Fitting a nanobody to a ubiquitin-like domain from Sphaerosporella brunnea

The chemical problem at this site was to cover a small hydrophobic patch while satisfying the polar groups around it. The target, a ubiquitin-like domain-containing protein from Sphaerosporella brunnea, offered valines and isoleucines on its strands, beside loops bearing histidines, acidic side chains and exposed backbone. Nothing was measured in a lab: all structures were computed, and each effect was judged from the predicted interface.

The target sequence was: MGKNQRSTPPDGADIVVVITAHGLIDPMTIRVPAGETLQWLCYLLAHEFGIVSDHIVFIDEEGNSLPPMNHRVANLCYHGLQYQQFPRGWGYRFEAVIDE

The starting nanobody, the initial lead, was: QVQLQESGGGLVQPGGSLRLSCAASGSTSDRYFRGWYRQPPGKQREWVATITSRGRTNYADSVKGRFAISRDNAKNTVYLQMNDLKPEDTAVYYCNALSRGYSSWGQGTQVTVSS

Backbone model:
């Protein structure tokens, strides 16, 4: 019975993001503080990897664009992503396309 | 809104080649990342290749060295040159256009590799 799994994050929860970028080798696991947006994640990736933040587009595993960057990462379950458990905590898996 | 139309699919023998095209129309003022995906029979859609707005290309491991993505911005068209085709390349091939908060897909073109 699959009804007992969490479908949405608890209020105030940090969100684990497992992200794969096309053309990069290894997936990354990032803990997103509660309340933060895709834009915050974009700035983090840009800073950590020395790339221009405007060159990042997030996509789901089917290749569809995620919602606009001002959306909170916690709310991705309302945009077709599955809130699920990973080794480092609960959150989402998605991908990035980067125009270095 | 961007409208996409694939063409160039067909039936080909193993080892053969095909060139797929993806023409874009509608709003053309934005620069988009463009890509090819494919859906093999009975399987989920999988990524094949991407070309970014600045022209960087990336490929799935299963097609590296055999497939080449390119674009002609004057024609607003993206191509997928497929060489050394194998039966496992059989799928419906879809192109897409991506920007932040937006994606558009074509209707797909069938590629069948069979002896």
């Amino acid at each position: 019975m699959g009804k007992n799994q969490r479908s949405t994050p608890p209020d105030g929860a940090d969100i684990v993001v497992v992200i794969t970028a096309h053309g990069l080798i290894d997936p990354m696991t990032i803990r997103v503080p509660a309340g933060e947006t895709l834009q915050w994640l974009c700035y983090l990736l840009a800073h950590e990897f020395g790339i221009v933040s405007d060159h990042i587009v997030f996509i789901d595993e089917e290749g569809n664009s995620l919602p606009p960057m001002n959306h909170r990462v916690a709310n991705l379950c309302y945009h077709g992503l599955q809130y699920q458990q990973f080794p480092r905590g609960w959150g989402y898996r998605f991908e990035a396309v980067i125009d270095e | 809104q961007v409208q996409l139309q694939e063409s160039g699919g067909g039936l080909v023998q193993p080892g053969g080649s095909l060139r797929l095209s993806c023409a874009a129309s509608g709003s053309t003022s934005d620069r988009y990342f463009r890509g090819w995906y494919r859906q093999p029979p009975g399987k989920q859609r999988e990524w094949v290749a991407t070309i970014t707005s600045r022209g960087r290309t990336n490929y799935a491991d299963s097609v590296k060295g055999r497939f080449a993505i390119s674009r002609d911005n004057a024609k607003n068209t993206v191509y997928l040159q497929m060489n050394d085709l194998k039966p496992e390349d059989t799928a419906v091939y879809y192109c897409n256009a991506l920007s932040r908060g937006y994606s558009s897909w074509g209707q797909g073109t069938q590629v069948t590799v069979s002896s």

Numbering ran sequentially along each chain, without an antibody scheme. Every change was made in the binder.

The first mutant combined S to I at position 99 with G to L at position 101. Both CDR3 residues had hydrogen bonded through their backbones to target S65. The modelled interface deteriorated sharply, and no reliable binding mode emerged. Glycine permits tight approaches and unusual backbone angles, so its loss was a plausible cause, though the changes were not separated.

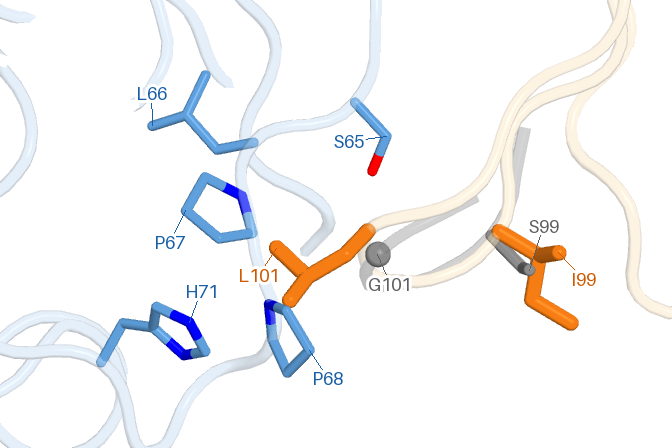
G to L at 101 and S to I at 99, overlaid on the earlier pose near target S65 to P68, with old side chains gray, new ones orange and target residues blue. These views use one predicted model apiece and draw its polar contacts as dashes; the description keeps to bonds found in a majority of the models.

In CDR2 came T to W at position 52 and R to Q at position 56. The threonine had hydrogen bonded to target D99, and the arginine had formed a salt bridge with target E100. The pair was predicted to be very harmful. The model could not place this binder with confidence, perhaps because tryptophan crowded a snug polar contact.

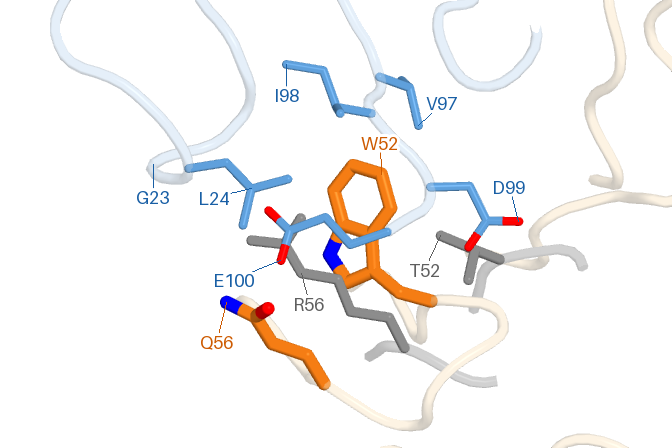
T to W at 52 and R to Q at 56, near target D99 and E100.

Three arginines changed next: R to Y at position 54, R to N at position 56 and R to K at position 100. Respectively, they had touched target H55 and D99, paired with target E100, and hydrogen bonded to the backbone of target S53 and I56. The modelled interface deteriorated badly, leaving no trustworthy pose. Less positive charge facing an acidic surface may have contributed, but no single change could be blamed.

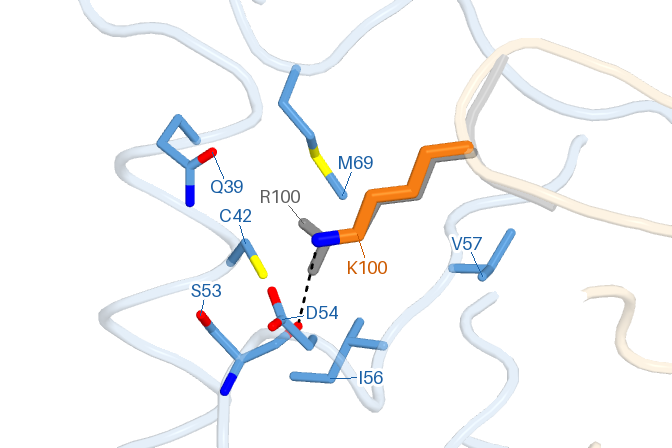
R to K at 100, near target S53, D54, I56 and M69.

Another CDR2 mutant carried S to T at position 53 and N to Y at position 58. The serine had hydrogen bonded to target D99, while the asparagine lay against target G23. Here the modelled interface improved, and this became the current lead. Threonine kept the bond to D99 and added one through its backbone. Tyrosine covered target H22 and G23 and hydrogen bonded to the backbone of target I98. Either gain could have helped anchor the loop.

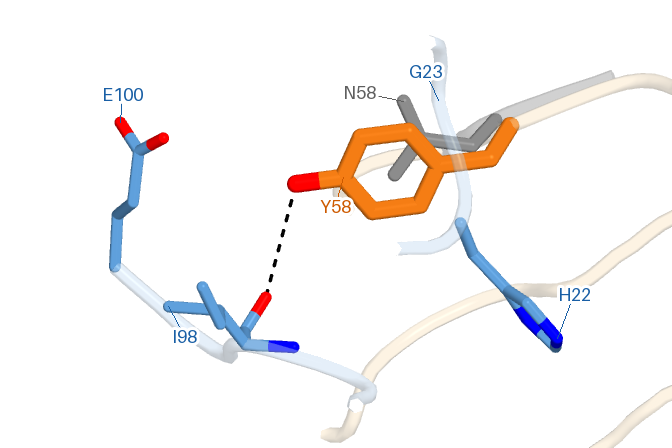
N to Y at 58, near target H22, G23 and I98.

Back in CDR3, S to L at position 99 accompanied G to P at position 101. Both old backbones had bonded to target S65, and the glycine now also bonded to the backbone of target L66. The prediction was strongly harmful, with no dependable complex. Proline lacks an amide hydrogen and restricts the chain, which may have disrupted this backbone pairing.

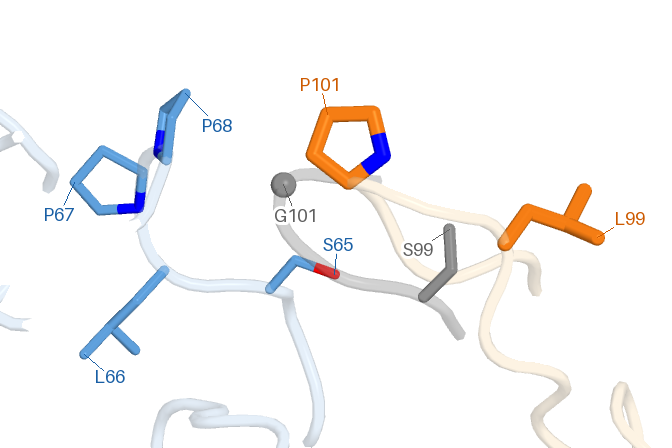
G to P at 101 and S to L at 99, beside target S65 to P68.

Then came L to I at position 98, where leucine had rested against target I59. This was predicted to be harmless but no improvement, so the current lead stayed. Isoleucine kept that contact, as seemed reasonable for a hydrophobic side chain of equal size.

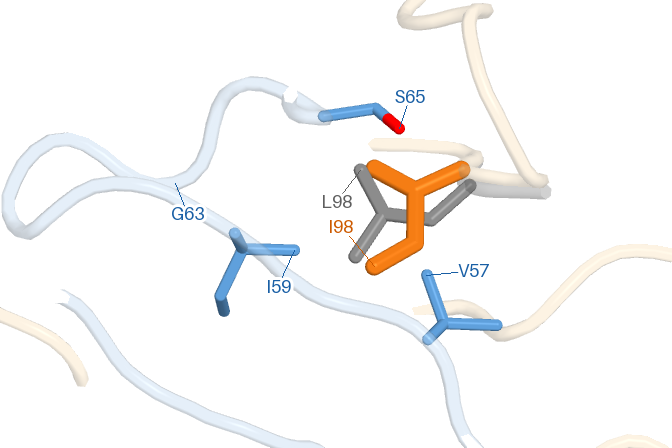
L to I at 98, near target V57 and I59.

The change S to W at position 103 replaced a serine that had hydrogen bonded to the backbone of target S65. The modelled interface deteriorated severely, and no convincing pose remained. A large indole probably could not fit where a small hydroxyl had approached the target's main chain.

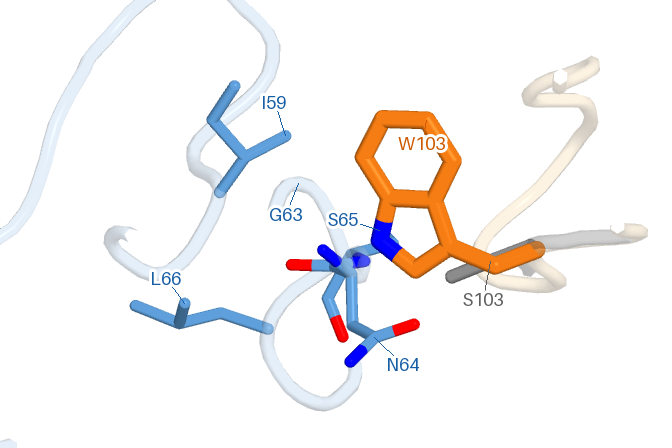
S to W at 103, overlaid on the earlier pose near target G63 to L66.

With G to Y at position 101, the glycine bonded to target S65 and L66 was changed alone. This was predicted to be highly harmful. The binder had no well-defined placement, showing that a change here sufficed to upset the model, probably through added bulk or lost flexibility.

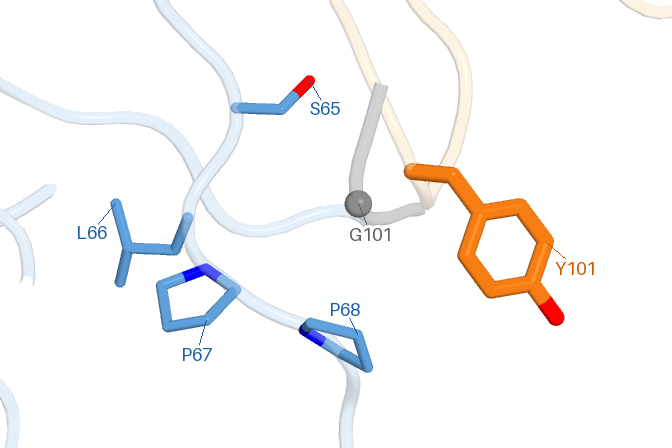
G to Y at 101, beside target S65 to P68.

The next mutant joined R to N at position 100 with G to D at position 101. The arginine had reached the backbone of target S53 and I56, and the glycine had held target S65 and L66. The modelled interface deteriorated, though a pose survived. Asparagine kept the bond to I56 and touched target V57 and M69. Aspartate leaned on target P68 without glycine's hydrogen bonds, and binder S103 lost its bond to target S65. The loop had apparently slipped from its backbone pairing.

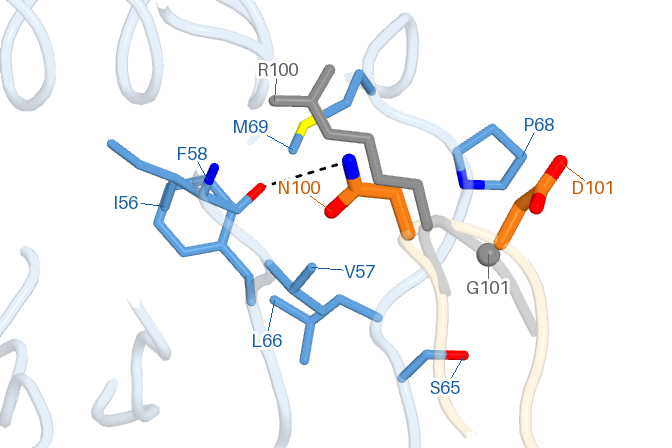
R to N at 100 and G to D at 101, near target I56, V57, S65, P68 and M69.

One mutant brought together F to I at position 33, S to R at position 99 and R to P at position 100. The CDR1 phenylalanine had covered target V57, V97 and D99, the serine's backbone had bonded to target S65, and the arginine had contacted target S53, D54, I56 and M69. The combination was predicted to be helpful and became the current lead. Isoleucine retained phenylalanine's partners, and the new arginine kept the backbone bond. Proline traded the old arginine's contacts for packing against target V57, while binder T52 lost its hydrogen bond to target D99. Proline may have stiffened the loop favorably, but the credit belonged to all three together.

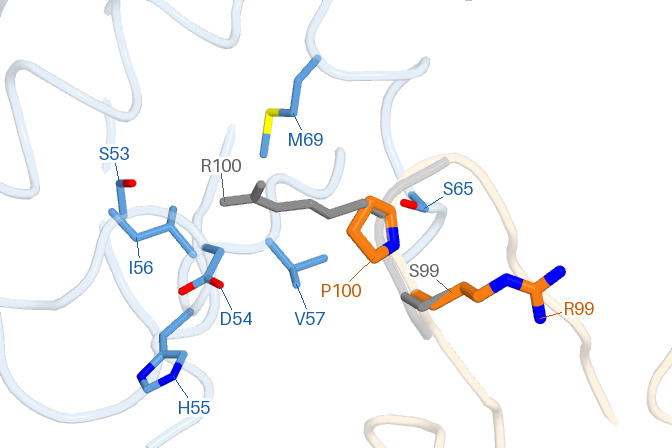
R to P at 100 and S to R at 99, near target V57 and S65.

The change Y to R at position 58 removed the ring that had lain against target H22 and G23 and bonded to the backbone of target I98. The modelled interface held about level, and the current lead was retained. Arginine preserved the I98 bond and packed against target L24, suggesting that reach and a hydrogen bond donor mattered more than aromaticity.

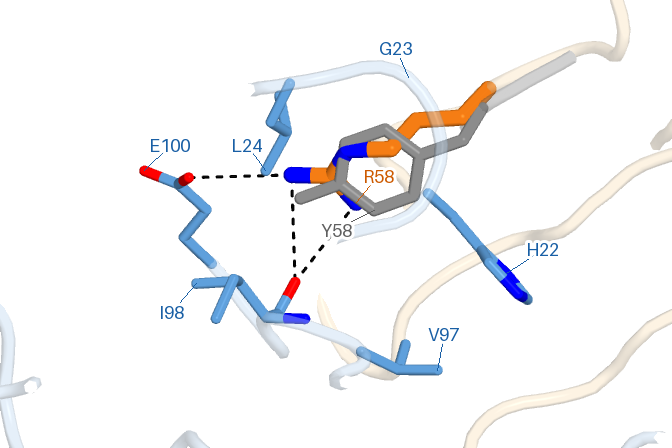
Y to R at 58, near target H22, L24 and I98.

Nearby, R to S at position 56 shortened a side chain that in the current lead simply rested against target E100. It was predicted to be harmless, without displacing that design. Serine hydrogen bonded to the backbone of E100, so positive charge here appeared dispensable at this stage.

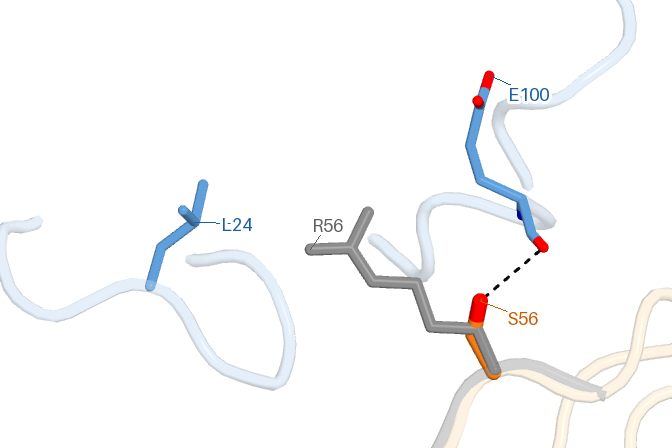
R to S at 56, near target L24 and E100.

Next, L to D at position 98 replaced the leucine touching target I59. The modelled interface deteriorated drastically, yielding no credible pose. The likely reason was the cost of burying a carboxylate against a hydrophobic strand.

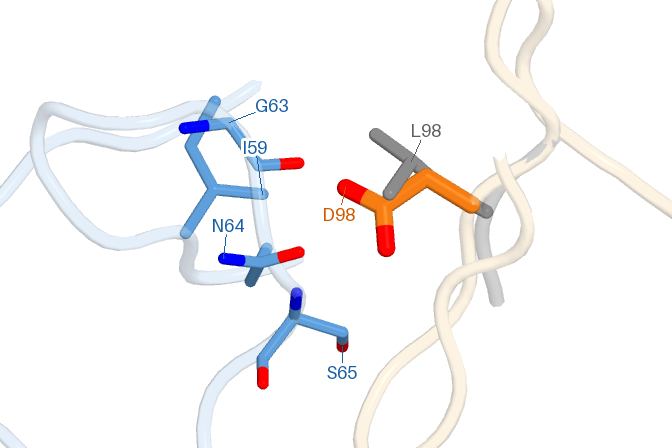
L to D at 98, overlaid on the earlier pose near target I59 and G63 to S65.

The change R to L at position 99 concerned a residue that met target S65 through its backbone. Predicted to be harmless, it left the current lead in place. Leucine kept that bond, although binder G101 lost its own to S65. This tolerance suggested that glycine's replacement had driven the earlier losses when 99 and 101 changed together.

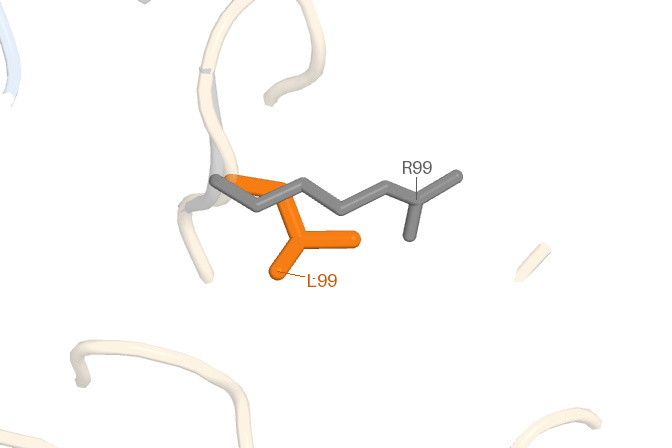
R to L at 99, with no target residue close enough to be drawn.

The change L to I at position 98 was then made in the current lead, whose leucine still contacted target I59. The modelled interface improved, and the mutant took over as the current lead. Isoleucine only grazed target V57, I59, G63 and S65. Binder W105 gained contact with target E62, while binder W47 and T50 lost hydrogen bonds to target H22. These contacts did not explain the gain, but the earlier neutral result suggested that the effect depended on the changes adopted since.

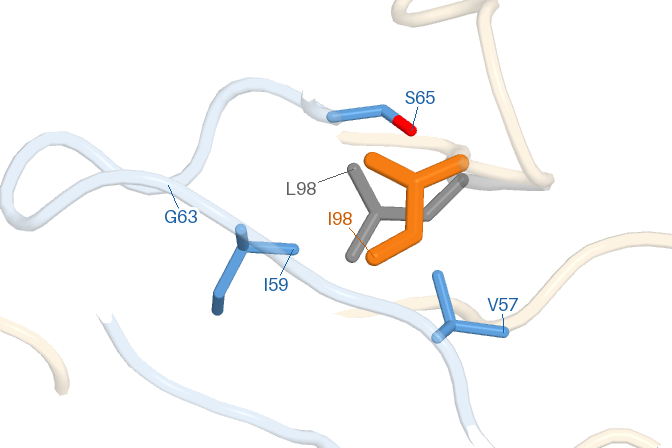
L to I at 98, near target V57, I59, G63 and S65.

A further mutant paired Y to S at position 58 with I to L at position 98. Tyrosine had been touching target L24 and bonding to the backbone of target I98, while the binder's isoleucine made only glancing contacts. The pair was predicted to be harmful and was not kept. Leucine regained target I59, but serine merely brushed target H22 and lost the backbone bond. Serine was probably too short, although undoing the preceding improvement could also have accounted for the decline.

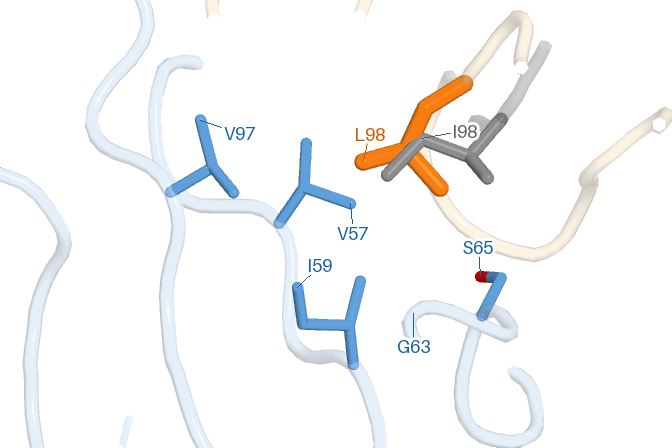
I to L at 98, near target V57, I59 and V97.

The best design overall therefore carried I33, T53, Y58, I98, R99 and P100. Its predicted interface was confident and far better than the starting one.

Its sequence was: QVQLQESGGGLVQPGGSLRLSCAASGSTSDRYIRGWYRQPPGKQREWVATITTRGRTYYADSVKGRFAISRDNAKNTVYLQMNDLKPEDTAVYYCNAIRPGYSSWGQGTQVTVSS

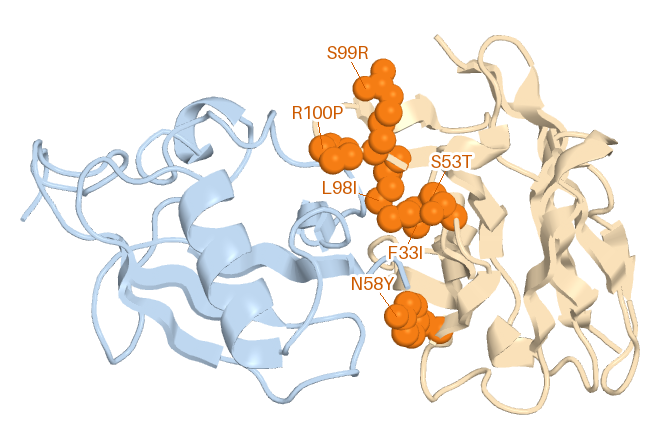
The whole final complex, with the target pale blue, the binder pale orange and side chains differing from the start as orange spheres.

For this target, the predictions favored a CDR3 lying closely along target G63 to L66, with glycine at binder 101 and a small polar residue such as serine at 103. Over the target's V57, I59 and V97 they favored compact hydrophobic side chains: isoleucine at binder 98, and isoleucine at 33 with proline at 100, the latter two supported only as part of a group. Around target H55, D99 and E100, the preferred CDR2 had threonines at 52 and 53 and arginine at 54, none tested alone, plus a long hydrogen bond donor at 58 that reached the backbone of target I98. Binder positions 56 and 99 allowed more freedom. The predictions argued against replacing glycine 101, adding bulk at 103 or possibly 52, and putting a negative charge at 98.